A helical minibinder for an SCP2 domain-containing protein

The starting design is a 76-residue minibinder that lays two helices against a largely helical surface of an SCP2 domain-containing protein from unclassified Candidatus Aminicenantes. Every structure and every effect on binding described here comes from computational prediction, with nothing measured.

Target: MAYFKDEKEMLDVQRAFFSKVASDPEVGPQLRASKLIIRFISRDPEGTVTIDCRGAAEEGKYFGVAFGESPLSPDITLTTSADLGHEFWLGKANMVNALFSGKAKASGDVSLAMKFLPSLKRIAAIYKQVLTALDRQDLLLK

Starting design: MRERERGSSRRELERRLSRTVRRIVRAFDVFEDRYESAEKNGAPPEVLEELVEEFRREIDKLFKIAFRLLEELRRQ

Co-folded model of the target and the binder:
Amino acid sequence: MAYFKDEKEMLDVQRAFFSKVASDPEVGPQLRASKLIIRFISRDPEGTVTIDCRGAAEEGKYFGVAFGESPLSPDITLTTSADLGHEFWLGKANMVNALFSGKAKASGDVSLAMKFLPSLKRIAAIYKQVLTALDRQDLLLK
Amino acid sequence: MRERERGSSRRELERRLSRTVRRIVRAFDVFEDRYESAEKNGAPPEVLEELVEEFRREIDKLFKIAFRLLEELRRQ
């Protein structure tokens, strides 16, 4: 069962989500301090977002966010289905099991992602706030 | 090589992978407890950063073992 009807629906959520994370005064600086470039690749629907914690960020943002193709060379690339990615941002995914069962693929220096662990609980709270603000409470998993 | 021997080798690889994944999961749990405790005790940022880096080094070793075992299983 697909959570997102199409690419546009997923991107509308993702744009609002990453914009709010990038401007958040609690998690924004935490992610910026990681100095990582991380790429998330989604399938079914397809989408790509690149998080840039090293380069210049827009005014009011702690890090850069690019959708689609990006010339940046990521330290980590994570590839999942859109459904698994959604569960991950909600804090509902067992990413370790997903990686070792083949449901998720990671490349690069994957252990560097541990720098984000302290932020993930707060990031999930932001994701839920975004879903509510977009009137998509139907996507909150129970 | 006999099928029984190959099947035993595959089962051994599966057992090692399962054990390594369980060690990864336990390492995450231990880290979360350590980090929360350090935060509650007012640990300075550099102490929290070192906890994360120590954990990252441990996870790096375990992930490398687990991914190698997974690759070997795919070759069986």

Binder residues Val21, Ile24, Phe63, Phe67 and Leu70 gather around the target's Phe100. Farther along, binder Phe28, Phe31, Phe55 and Ile59 cover the target's Met114 and Leu117, while Arg56 and Asp60 hydrogen-bond to its Ser111. Each trial makes replacements in the binder and is compared with the parent sequence, the best design up to that point.

Trial 1. What does Leu70His, late in the second helix, do? Result: It is expected to enhance affinity and enters the parent sequence. Histidine touches the target's Phe100 as leucine did, while binder Phe67 gains target Val110 and Ile24 loses Phe100. A flat, partly polar ring may suit this edge of the interface, though the contacts do not settle why.

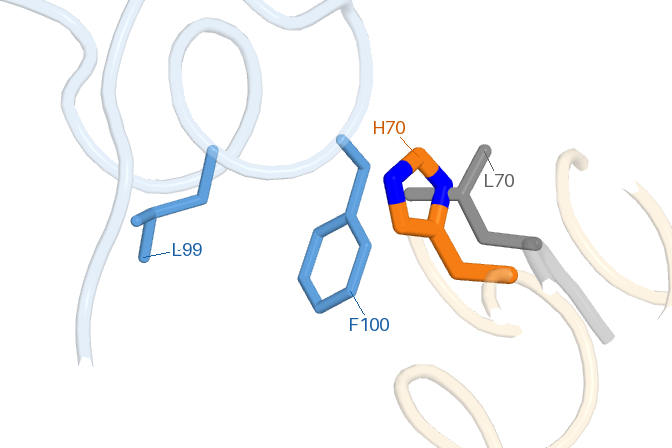
Leu70His beside target Leu99 and Phe100, with the old side chain gray, the new one orange and target residues blue. In every panel, a dashed line is a polar contact in that particular model; the description keeps to bonds found in a majority of the models.

Trial 2. How does Phe28Leu, in the first helix, fare? Result: Predicted affinity rises, and Leu28 is kept. Phenylalanine reached target Val96, Met114 and Leu117, whereas leucine meets only Met114. Binder Glu32 gains Leu117 and Phe63 gains Met114, although Val52 and Phe55 lose some contact. The smaller hydrophobic side chain perhaps lets its neighbours settle better.

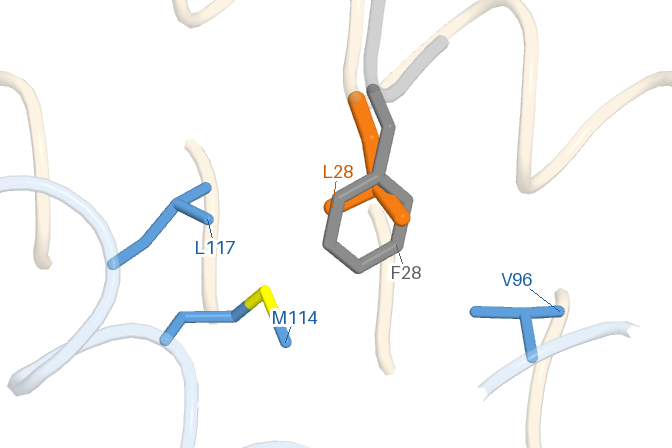
Phe28Leu with target Val96, Met114 and Leu117.

Trial 3. What follows from Leu17Ala, earlier in that helix? Result: This replacement is expected to reduce affinity and is dropped. In the parent sequence, Leu17 rests against the target's Phe100, which alanine seems too short to reach. A new contact between binder Phe67 and target Leu99 apparently does not compensate.

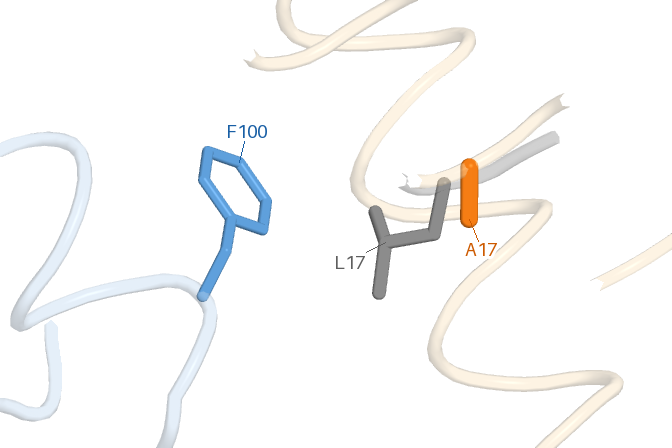
Leu17Ala near target Phe100.

Trial 4. What happens with Leu28Asp? Result: A large reduction in affinity is expected, so Leu28 stays. Leucine lay against the target's Met114, but with aspartate the model cannot place the binder reliably. The likely reason is the cost of burying a negative charge against a nonpolar surface.

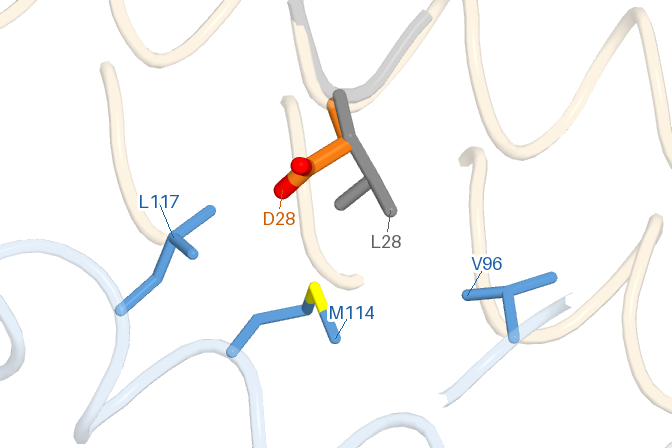
Leu28Asp laid onto the earlier design's pose, with target Val96, Met114 and Leu117.

Trial 5. And Glu36Tyr, toward the end of the first helix? Result: Predicted affinity falls sharply, and the parent sequence stands. Glutamate formed a salt bridge with the target's Lys121. Tyrosine leans against that lysine and hydrogen-bonds to the backbone of target Pro118, while binder Glu32 loses Leu117. The lost charge pair or the added bulk may contribute, but neither clearly explains so large a fall.

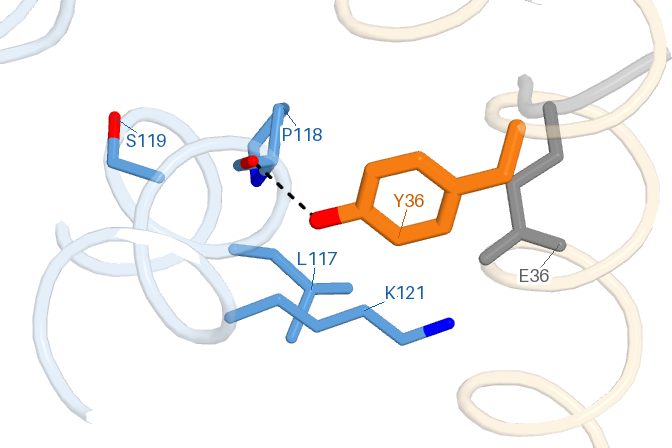
Glu36Tyr with target Leu117, Pro118, Ser119 and Lys121.

Trial 6. Does Glu49Asp, early in the second helix, matter? Result: It is expected to leave affinity about the same and is not adopted. Neither residue makes lasting contact with the target, and the charge is preserved.

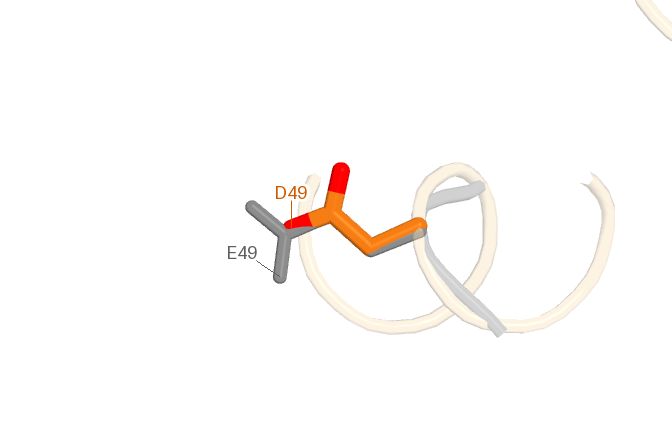
Glu49Asp, with no target residue near enough to draw.

Trial 7. What comes of Ile24Ala, in the first helix? Result: The replacement is expected to reduce affinity greatly and is discarded. Isoleucine sat against the target's Val96, and without it no dependable binding arrangement emerges. Trimming it to a methyl group probably leaves a gap in the hydrophobic interface.

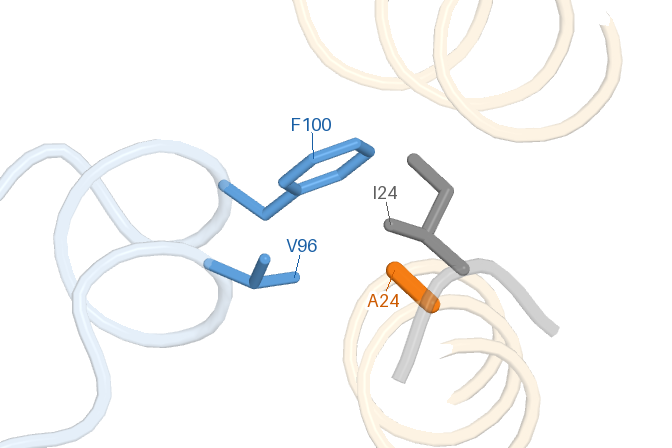
Ile24Ala with target Val96 and Phe100.

Trial 8. How does the second helix take Phe63Leu? Result: Little change in affinity is expected, and Phe63 remains. Leucine keeps the contacts with target Phe100 and Val110 and trades Met114 for Ser111, while binder Glu32 loses Leu117. A sizeable hydrophobic side chain appears sufficient here, even without a ring.

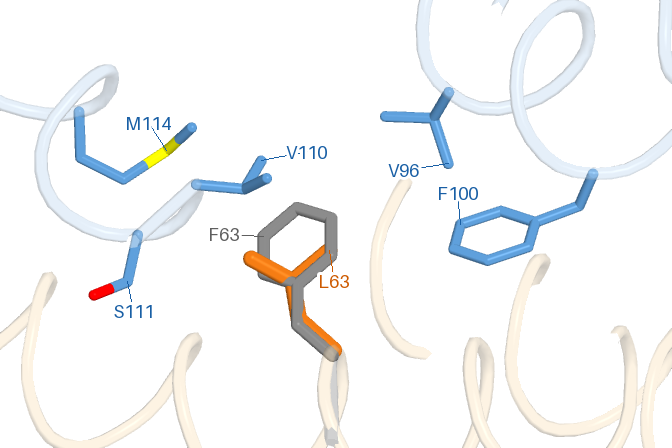
Phe63Leu among target Val96, Phe100, Val110, Ser111 and Met114.

Trial 9. What does Phe31Tyr, in the first helix, bring? Result: Predicted affinity holds roughly level, so the parent sequence is unchanged. Phenylalanine touched target Leu117, and tyrosine adds Pro118 and Met114, including a hydrogen bond to the Met114 backbone. Binder Arg56 also gains a salt bridge with target Asp109. However, binder Phe55 and Phe63 lose Met114, so gains and losses may cancel.

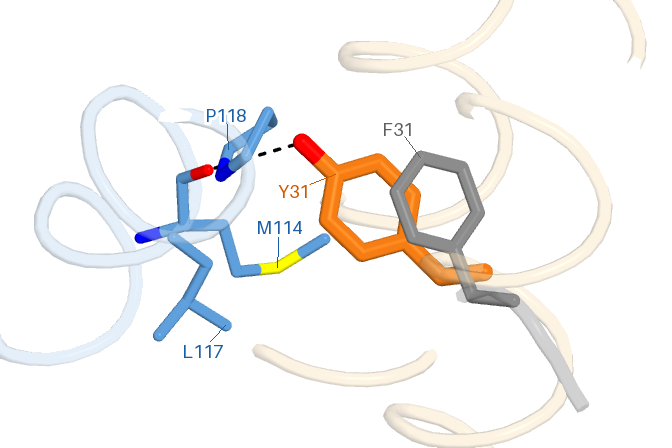
Phe31Tyr with target Met114, Leu117 and Pro118.

Trial 10. What about Leu17Pro together with Phe63Val? Result: The pair is expected to reduce affinity severely and is rejected. Both original residues met the target's Phe100, with Phe63 also reaching Val110 and Met114, and the variant has no trustworthy placement. Proline may disrupt the first helix and valine may underfill its site, but their effects cannot be separated.

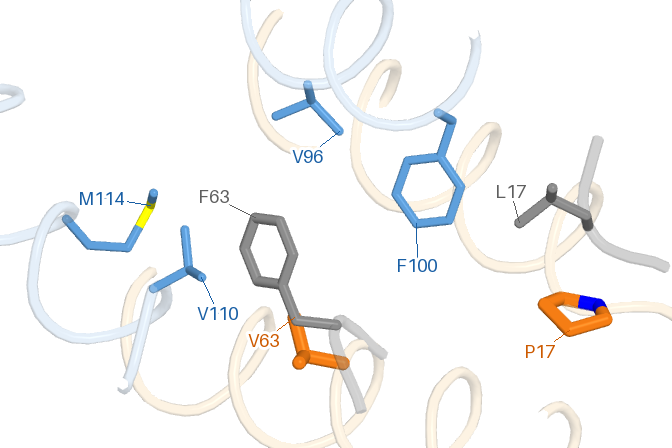
Leu17Pro and Phe63Val with target Val96, Phe100, Val110 and Met114.

Trial 11. What is the effect of Ile59Trp, midway along the second helix? Result: Much lower affinity is predicted, and Ile59 is retained. Isoleucine touched only target Met114, whereas tryptophan also reaches Val96, Ser111 and Leu117 and hydrogen-bonds to the Ser111 backbone. Meanwhile binder Leu28 loses Met114, and Phe31 and Glu32 lose Leu117. The large ring seems to win its own contacts by crowding out the first helix.

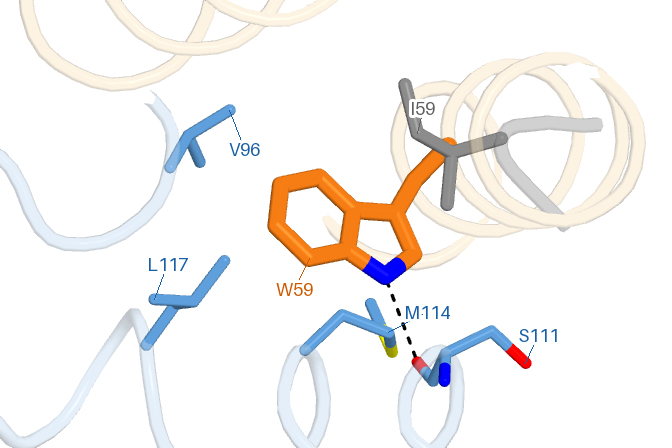
Ile59Trp with target Val96, Ser111, Met114 and Leu117.

Trial 12. How do Leu28Gln and Phe63Trp fare together? Result: A steep drop in affinity is expected, and neither is kept. Leu28 and Phe63 both bordered the target's Met114, and the new complex is too uncertain to read contacts from. A polar group at 28, excess bulk at 63, or both could be responsible.

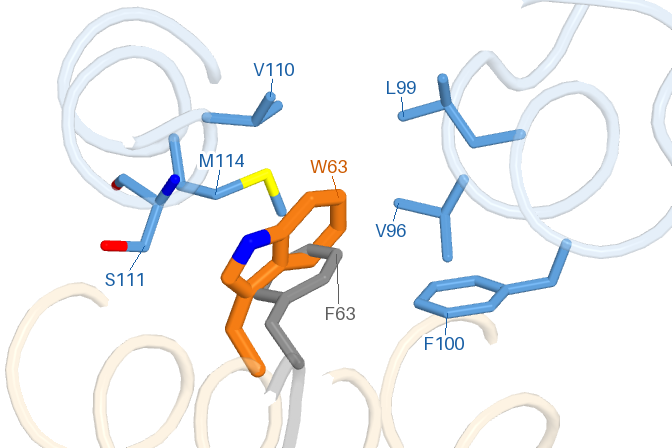
Phe63Trp with target Val96, Leu99, Phe100, Val110, Ser111 and Met114.

Trial 13. What does Phe67Gln, in the second helix, change? Result: It is expected to reduce affinity, so Phe67 stays. The ring spanned target Phe100 and Val110, while glutamine keeps only Phe100. A flexible, polar side chain probably covers this nonpolar patch less well.

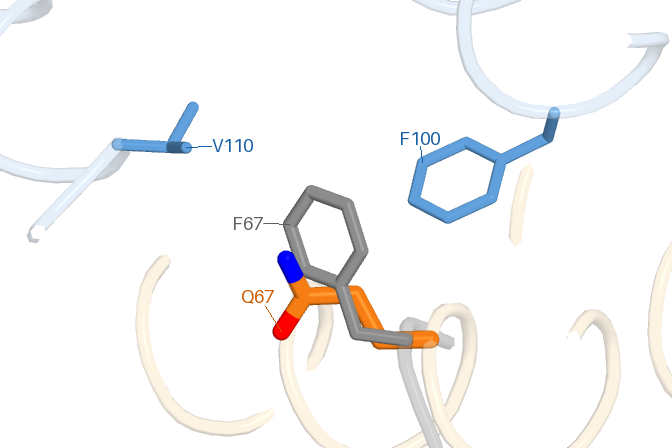
Phe67Gln with target Phe100 and Val110.

Trial 14. What happens when Glu53Asp accompanies His70Val, both in the second helix? Result: Predicted affinity is greatly reduced, and the pair is set aside. Either acid at 53 only grazes the target's Lys115, valine still meets Phe100 as histidine did, and binder Phe63 gains Ser111. These contacts do not explain the fall, and neither replacement can be singled out.

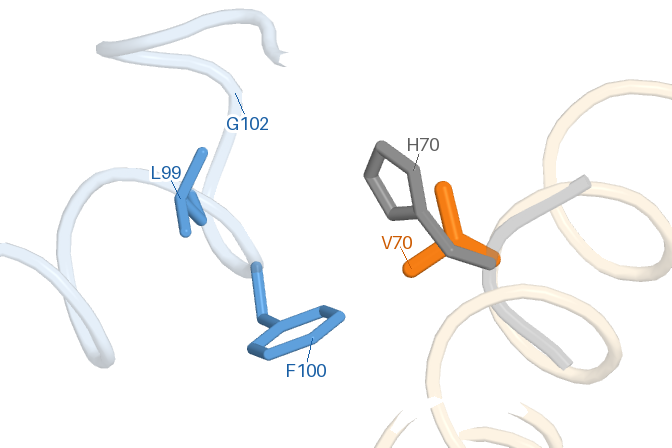
His70Val with target Leu99, Phe100 and Gly102.

Trial 15. What does Val21Thr do in the first helix? Result: The model expects reduced affinity, and Val21 is retained. Valine rested on the target's Phe100, but threonine meets Val96 and Asn97 instead. The two are similar in shape, which suggests that exchanging a methyl for a hydroxyl weakens the nonpolar cover around Phe100.

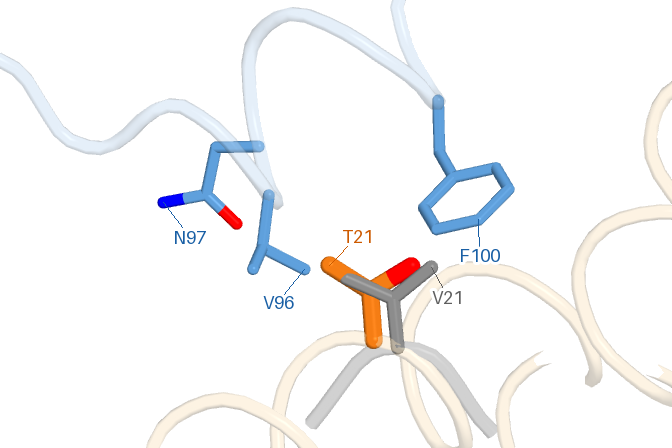
Val21Thr with target Val96, Asn97 and Phe100.

Trial 16. What follows from Val25Asn in the first helix with Val52Thr in the second? Result: Together they are expected to enhance affinity, and both join the parent sequence. Val25 touched target Val96, whereas asparagine hydrogen-bonds to the target's Asn97 and loop residue Asn94, plausibly matching amide to amide. Thr52 keeps valine's contact with target Lys115. Binder Leu28 gains Leu117 and Phe31 gains Met114 and Pro118, while Phe55 and Phe63 lose Met114. Binder Glu36 loses its salt bridge to Lys121, so that bridge appears dispensable. Neither replacement can take the credit alone.

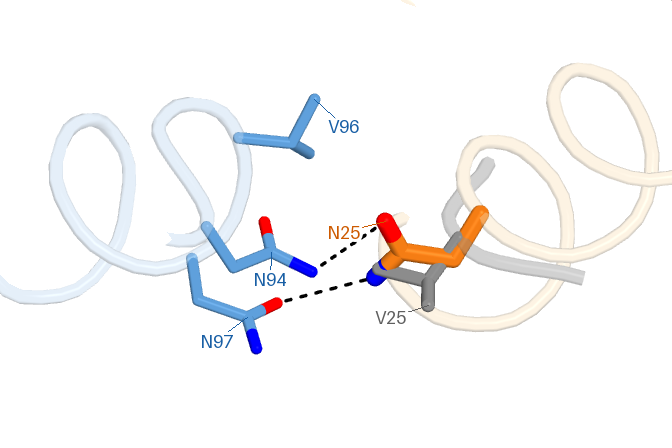
Val25Asn with target Asn94, Val96 and Asn97.

Trial 17. How about Leu17Ile with Phe67Thr? Result: The combination is expected to reduce affinity and is not carried forward. Isoleucine loses leucine's contact with target Phe100, while threonine merely brushes Phe100 and gives up Val110. Binder Phe63 also shifts from Val96 and Ser111 toward Leu99. Thinner cover around Phe100 is a likely cause, consistent with trials 3 and 13.

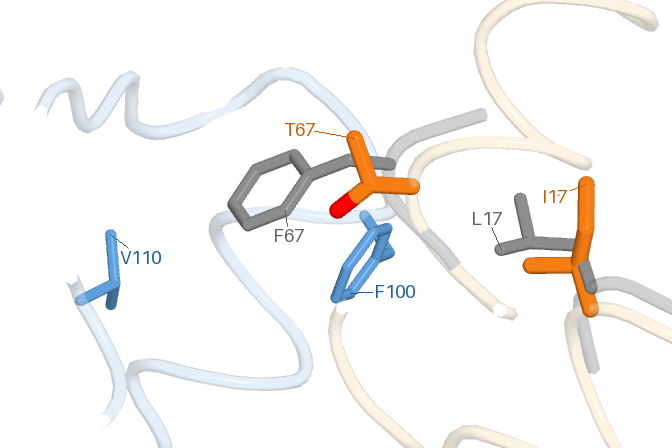
Leu17Ile and Phe67Thr with target Phe100 and Val110.

Trial 18. What do Ile59Val and Arg75Ser, both in the second helix, do? Result: No appreciable change in affinity is predicted, and the parent sequence stands. Valine preserves the contact with target Met114, though binder Phe63 loses Val96. Neither residue at 75 engages the target. Position 59 seems to accept a small decrease in size far more readily than tryptophan's bulk.

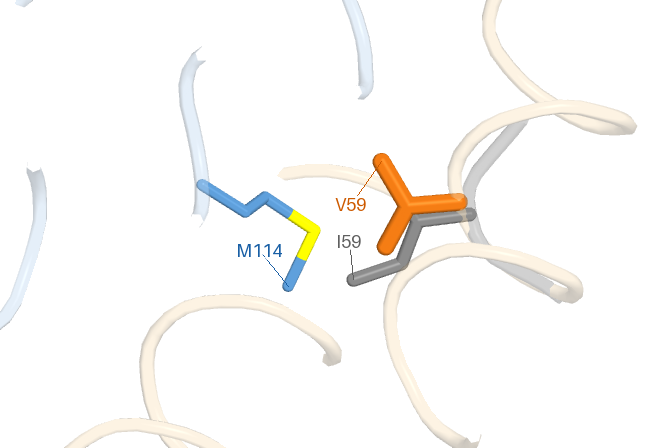
Ile59Val beside target Met114.

Trial 19. How does Glu49Asp fare in the present parent sequence? Result: Affinity is again expected to stay about the same, and Glu49 remains. As before, neither side chain makes steady contact with the target.

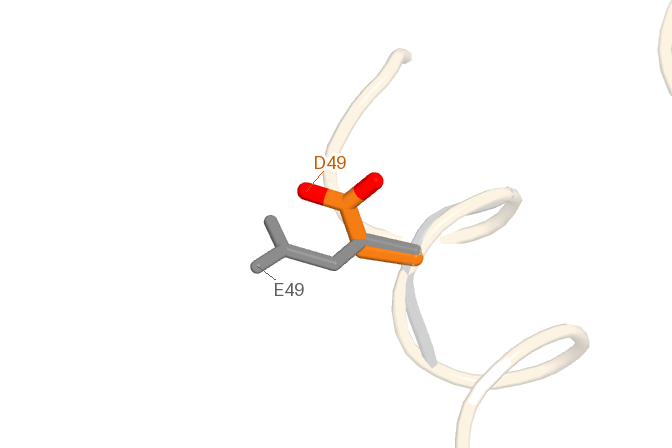
Glu49Asp, with no target residue within drawing range.

The best design is the one from trial 16, carrying Val25Asn, Phe28Leu, Val52Thr and Leu70His. Its predicted affinity is far higher than that of the starting design, and its interface is modelled with confidence.

Final design: MRERERGSSRRELERRLSRTVRRINRALDVFEDRYESAEKNGAPPEVLEELTEEFRREIDKLFKIAFRLHEELRRQ

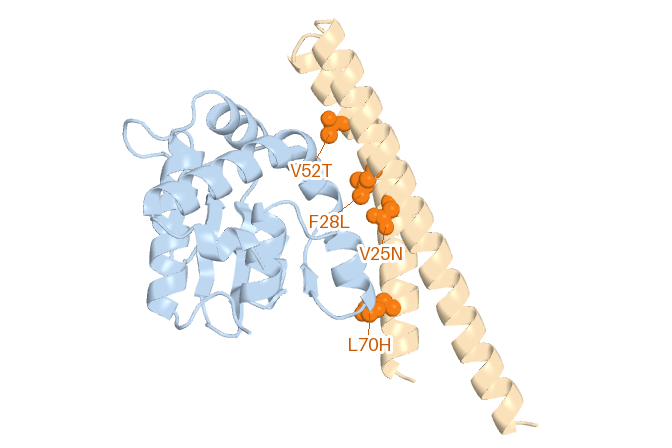
The final complex, with the target pale blue, the binder pale orange and side chains that differ from the start as orange spheres.

What does this target want from a binder? The predictions favor close hydrophobic cover of its Val96, Phe100 and Val110, supplied by binder Leu17, Val21, Ile24, Phe67 and either phenylalanine or leucine at 63, with histidine preferred to leucine at 70. Over the target's Met114, Leu117 and Pro118, they favor leucine at binder position 28, isoleucine or valine at 59, and phenylalanine or tyrosine at 31.

Polar side chains fit where they find partners. Binder Asn25, favored in combination with Thr52, meets target Asn94 and Asn97. Binder Arg56 and Asp60 keep their hydrogen bonds to Ser111, although neither was varied.

The predictions argue against alanine at binder positions 17 and 24, polar replacements at 21 and 67, aspartate at 28, and tryptophan at 59 or tyrosine at 36. They favor side chains that leave both helices seated on the target over larger ones that add contacts at their neighbours' expense.